The target is thymidylate synthase. The site on it combines a helical face, where aromatic and other nonpolar side chains lie among charged ones, with neighboring strands and loops that carry several arginines.

Target sequence: MKEHNILIIANRREFRAWFEAHHANERECWVEVKRGRPVDDQHFWYLDAVEEALCFGWIDSRHKLIDGKRMQCFTPRKRNSPWTELNKERVRRLERLGLMTDAGRKVLPPMGVRSFKIDKDVETALKSARVWTTFKSFPSLYQRIRAYNVAFYKTRDKGMYEQTLLHFITETKAGRMFGEWNDYGRLLDH

Starting minibinder, 64 residues long: MEKELREEFEDFLDEQDYDSEERAMLKDLFDFQLRKAREAGKLTSSELYQFMRKLLVRRKARRR

Here is the predicted structure of the unmutated complex.
Amino acid sequence: MKEHNILIIANRREFRAWFEAHHANERECWVEVKRGRPVDDQHFWYLDAVEEALCFGWIDSRHKLIDGKRMQCFTPRKRNSPWTELNKERVRRLERLGLMTDAGRKVLPPMGVRSFKIDKDVETALKSARVWTTFKSFPSLYQRIRAYNVAFYKTRDKGMYEQTLLHFITETKAGRMFGEWNDYGRLLDH
Amino acid sequence: MEKELREEFEDFLDEQDYDSEERAMLKDLFDFQLRKAREAGKLTSSELYQFMRKLLVRRKARRR
Repeated sequence: MKEHNILIIANRREFRAWFEAHHANERECWVEVKRGRPVDDQHFWYLDAVEEALCFGWIDSRHKLIDGKRMQCFTPRKRNSPWTELNKERVRRLERLGLMTDAGRKVLPPMGVRSFKIDKDVETALKSARVWTTFKSFPSLYQRIRAYNVAFYKTRDKGMYEQTLLHFITETKAGRMFGEWNDYGRLLDH
Repeated sequence: MEKELREEFEDFLDEQDYDSEERAMLKDLFDFQLRKAREAGKLTSSELYQFMRKLLVRRKARRR
């Protein structure tokens, strides 16, 4: 299938302008993005692109080599697609910054305080491994993100669930947090 | 060897239809599996590579 809307975007402001004009009538776009920690305004960073997409009810999807460039696809979020705790927190921050649009708000899940509950099997496993108190001492955002990620696989892939749970328990027993869970600090300072 | 395995794992992920959050979860799991294999003295490129492919292929098929 031929790709639609292969864009040349220099920064997040240009991407936002594209969404303002096209979010309601287009089905996909493809952009070249720089990954990693955003450190300047001279590059079009993946994290910035994800944030702009969320503002308009779009989400990152597959990526692909097109004409020698790694291109990231963005599409409208499908009805009833699952929401990660990380993307919910990104939206909360974008709302506080005044960046969300009505288009983005139309596709939000329940966003209220305490809308997330840890899976009971995950909670039981953490208690049985005697790491529950250590887990609860970590920042609440970390708790939500990790517990969501472990539970994600429980009904989708038993082997992945077991390995992800083992990893989580092992790091928690050592008193360590792991992975990128706060968007290089963005989600902590706002 | 481990650098080559990581590069092949990341290339494999790029060929799959995962979003960035799931790619990050899989990279974390890869690092954990690599550490476990090293500590157990069982690290070979073939064994770890087959493990990664098995997990990723099965999971992608179920998500679709």

All structures and binding effects here are computed predictions, not measurements. The binder lays helix 2 across the site, while helix 1 meets the target's strands and helix 3 reaches target Y153 and M160. Each step mutates the reference, meaning the best design so far, and is compared with it. The starting design is the first reference.

Is E47F affinity-enhancing, affinity-reducing or neutral? It is predicted to be affinity-enhancing. Neither glutamate nor phenylalanine at this helix 3 position keeps a steady contact with the target. Elsewhere, binder R58 comes to rest against target M160, and the backbone of binder S20 loses a hydrogen bond to target D60. The benefit may be indirect, as the contacts do not clearly explain it. E47F joins the reference.

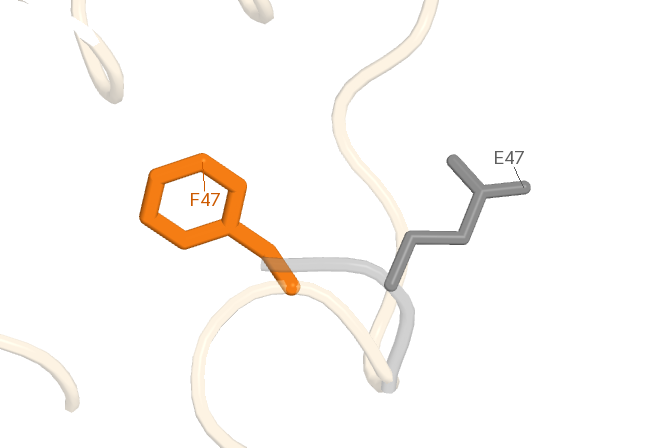
E47F, with the old binder laid onto the new pose, the old side chain gray and the new one orange; target residues, blue in other close-ups, are too distant to draw. Each close-up shows one of several predicted models, with close polar atoms joined by dashes; only those that persist from model to model count as bonds in the text.

Is binding better after R35M, or not? It is not; the prediction is worse. Binder R35, on helix 2, forms a salt bridge with target E171, though it also lies near the positive target R176. Methionine holds on to neither. The salt bridge seems to be worth more than relief from the repulsion, and the reference keeps its arginine.

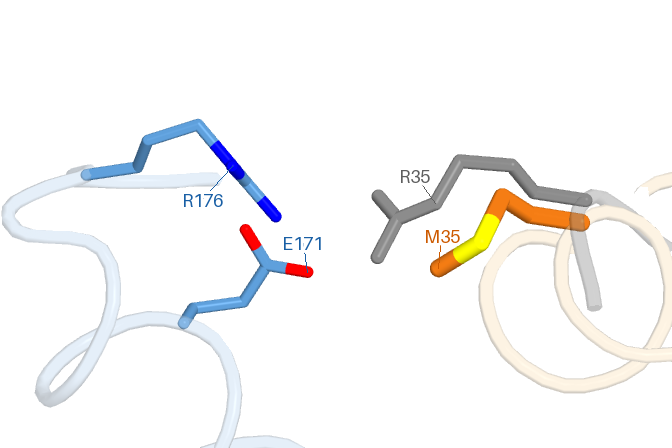
R35M beside target E171 and R176.

Would E22M hurt how this binder sticks to the target? Yes, it is predicted to hurt badly. Binder E22, on helix 2, lies against target F152 and Y153 and hydrogen-bonds to Y153. With methionine, the binder cannot be placed reliably, so its new contacts are unknown. A polar group meeting the tyrosine may help seat the helix. E22 stays.

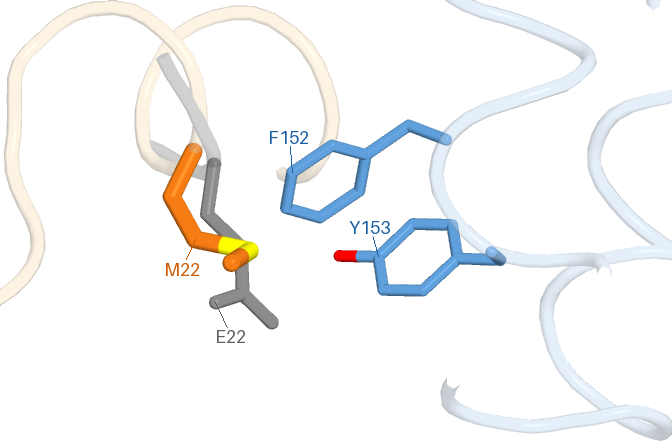
E22M, with the variant laid onto the earlier design's pose, beside target F152 and Y153.

How, does F32T change binding? It sharply erodes predicted binding. Binder F32, on helix 2, covers target H167 and T170, whereas the smaller threonine reaches only H167. The pose shifts: binder E22 loses target Y153, binder D28 no longer rests on target F178, and binder K27 approaches the like charge of target R35. The ring probably steadies the whole helix, and the reference retains it.

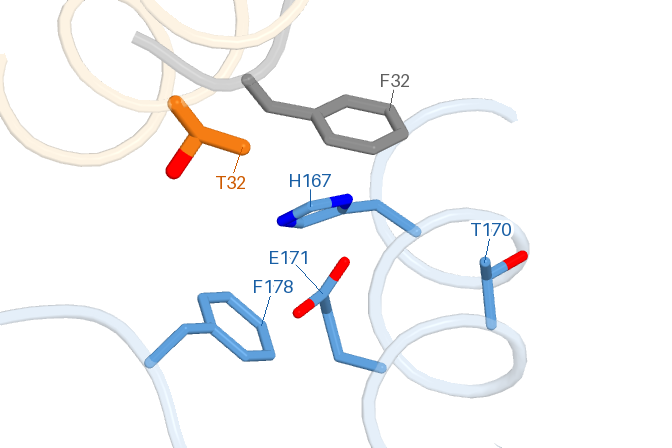
F32T among target H167, T170, E171 and F178.

Does D11N enhance affinity, reduce it or leave it alone? It is predicted to be about neutral. Binder D11, on helix 1, forms a salt bridge with target R70, and asparagine has no lasting contact in its place. That bridge apparently contributes little in this design. The reference is unchanged.

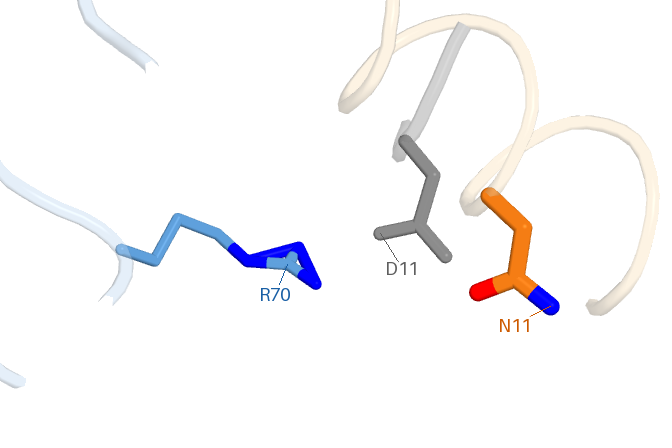
D11N beside target R70.

Is binding better after E22N+K36W? No, it is expected to be worse. On helix 2, binder N22 keeps the hydrogen bond to target Y153 but gives up glutamate's packing against that residue and F152. Binder K36 only grazes target L166, while tryptophan settles on target T170. Binder D28 also slips off target F178. The lost packing may outweigh the gain, but neither mutation is tested alone, and neither is kept.

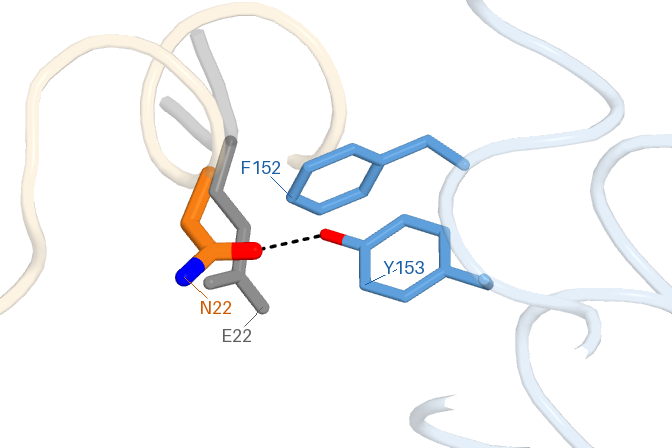
E22N beside target F152 and Y153.

Would F32T+Q33Y weaken the binder's hold? Yes, it is predicted to. Binder T32 again touches target H167 without reaching T170, and neighboring position 33 trades a hydrogen bond to target Q163 for packing against it. The pose moves, bringing binder M25, L29 and R35 against target Y148, Y153 and H167 respectively, while binder E22 leaves target F152 and Y153. The new contacts seem unable to replace the old ones, so the reference stands.

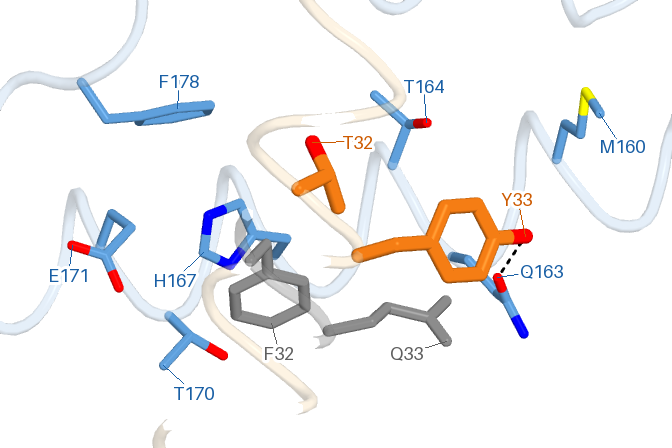
F32T+Q33Y among target residues including Q163, H167, T170 and F178.

What does E21H do to binding? It boosts it, by prediction. In the reference, binder E21 sits near the start of helix 2 against target T84. Histidine keeps that contact and adds target Y148 and F152. Its ring probably suits these aromatic neighbors better than a negatively charged carboxylate does. E21H is carried forward alongside E47F.

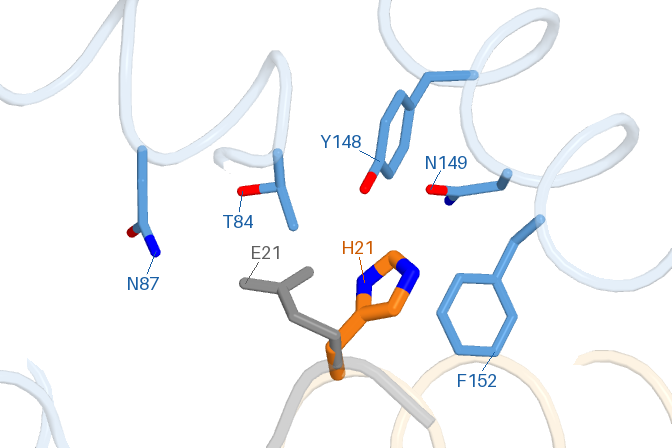
E21H among target T84, N87, Y148, N149 and F152.

Should E22P+F32I be classed as enhancing, reducing or neutral for affinity? It is computed to be strongly affinity-reducing. Binder P22 touches target F152 but lacks glutamate's hydrogen bond and packing with target Y153. Binder I32 keeps target H167 and exchanges T170 for F178. Binder S20 gains contacts with target D60 and S61, while binder D28 and L29 lose their packing against target F178 and M160. Proline can also distort a helix, though either mutation could be responsible. Both are dropped.

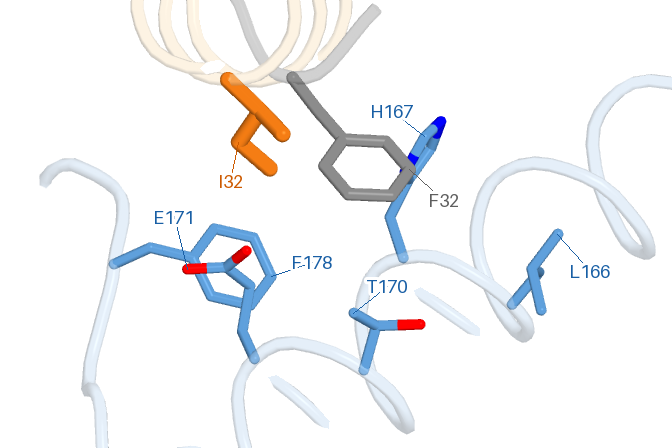
F32I among target L166, H167, T170, E171 and F178.

Does binding improve with M25R, or not? No, it is predicted to be far worse. Binder M25, on helix 2, nestles against target N149, F152 and Y153. Arginine keeps N149 and Y153, loses F152 and brings a positive charge close to target R146. Repulsion and poorer packing likely outweigh a new contact between binder L26 and target M160. Methionine remains.

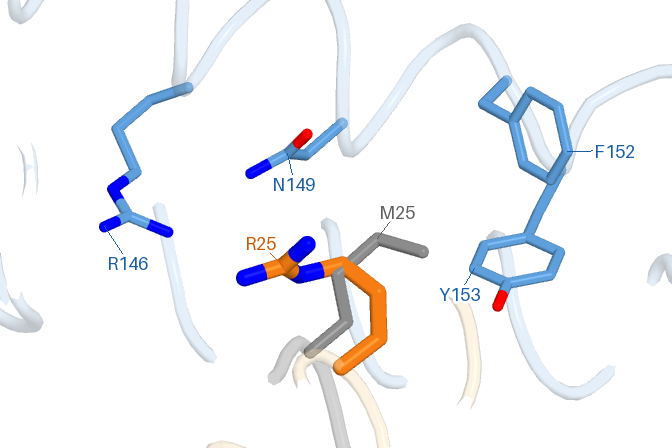
M25R among target R146, N149, F152 and Y153.

Would Q33K hurt binding? No, the prediction shows no real effect. Lysine preserves the hydrogen bond that binder Q33 makes to target Q163 and also leans against that residue. Elsewhere, binder R23 is no longer close to target R35. Either long polar side chain appears adequate at position 33, and the reference keeps glutamine.

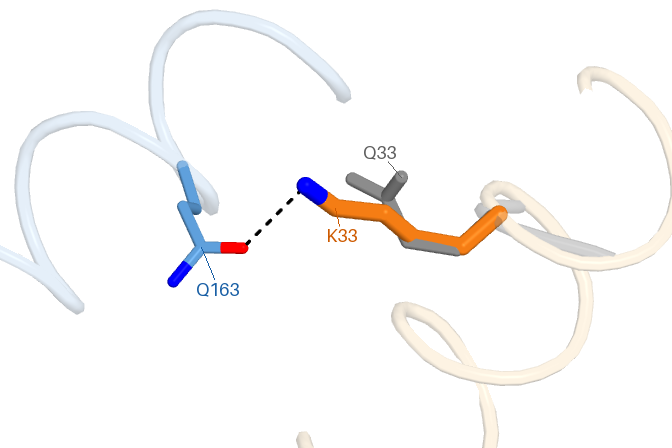
Q33K beside target Q163.

How does R23K+K54E change binding? It is predicted to strengthen it. Binder R23, on helix 2, lies near the like-charged target R35, whereas lysine has no steady target contact. Position 54, on helix 3, has none before or after. Binder E10 and D11 now form salt bridges with target R35, and D11 rests against target R70. In exchange, binder D14 loses its hydrogen bond to target H63 and bridge to target R70, and binder D17 its bridge to target R62. Less repulsion and a more negative binder may suit this basic patch, but the credit cannot be divided. Both mutations enter the reference.

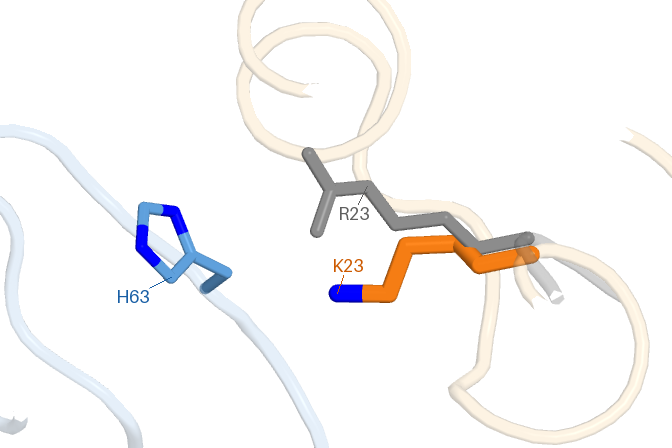
R23K beside target H63.

Is R58Y favorable, unfavorable or neutral for affinity? It is predicted to be unfavorable. From helix 3, binder R58 forms a salt bridge with target D157 and lies along target G159 and M160. Tyrosine merely brushes target D157 and Q163. Binder L55 also loses target M160, and binder R62 loses target R156. Arginine's charge and reach probably hold this helix against the target, and it stays.

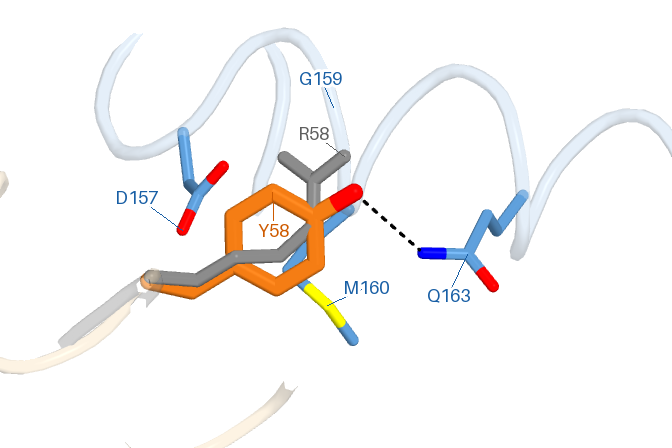
R58Y among target D157, G159, M160 and Q163.

Is binding better after D11P+R35E, or not? It is modelled as worse. Proline removes binder D11's salt bridges to target R35 and R70, and glutamate at binder position 35 removes the bridge to target E171. Neither new residue finds a steady partner. Binder E10 and D14 also lose target R35, although D14 regains its bonds to target H63 and R70. Lost charge pairing is a plausible cause, perhaps with strain from proline in helix 1. The pair is discarded.

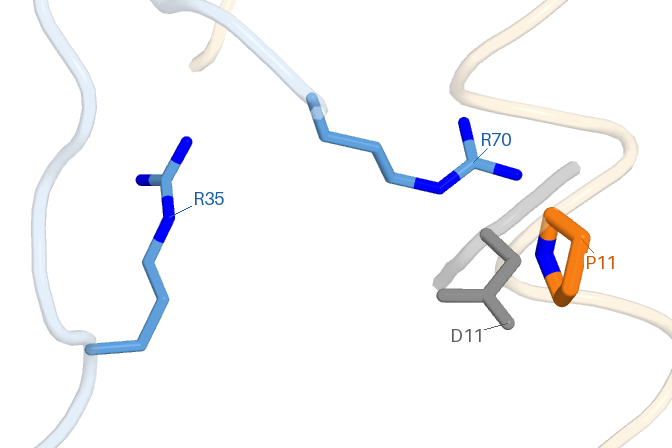
D11P beside target R35 and R70.

Would D19G loosen the binder's grip? No, it is expected to make little difference. Binder position 19 lies in the loop before helix 2, and neither aspartate nor glycine engages the target steadily, which may explain the tolerance. The reference stays as it is.

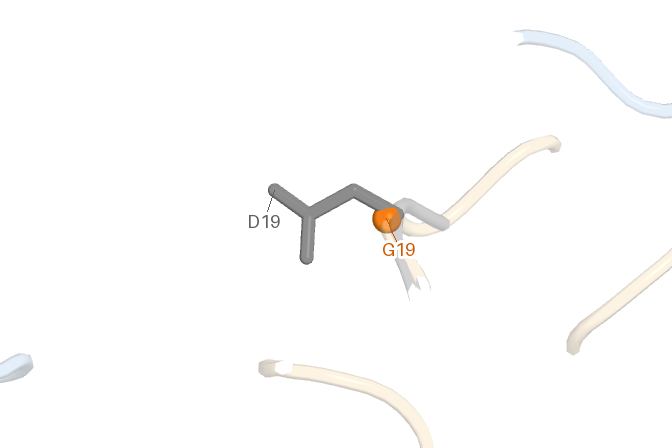
D19G, with no target residue close enough to draw.

The best design overall carries E21H+R23K+E47F+K54E. It is predicted to bind far better than the starting design, and its interface is modelled with confidence.

Final sequence: MEKELREEFEDFLDEQDYDSHEKAMLKDLFDFQLRKAREAGKLTSSFLYQFMRELLVRRKARRR

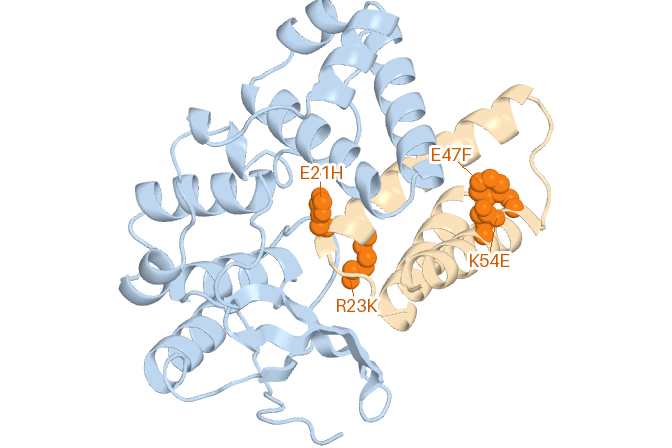
The final complex, with the target pale blue, the binder pale orange and the side chains that differ from the start as orange spheres.

Against this target, the predictions favor a binder whose helix 2 fits closely around the aromatic residues. That means histidine at binder position 21 against target Y148 and F152, glutamate at 22 both packing and hydrogen-bonding with target Y153, and uncharged methionine at 25 against target F152 and Y153. Farther along, they favor phenylalanine's large ring at 32, spanning target H167 and T170.

Around this core, they favor complementary charges: binder R35 facing target E171, binder R58 facing target D157, and an acidic helix 1 facing target R35 and R70, although the bridge from binder D11 to R70 alone seems dispensable. Binder F47 and the pair K23 and E54 are favored without steady contacts of their own, while positions 19 and 33 tolerate the substitutions tried. The changes to avoid, by these predictions, are shrinking binder F32, giving up E22's contacts with the tyrosine, placing a positive charge at 25 near target R146, and removing the binder's salt-bridging arginines at 35 and 58.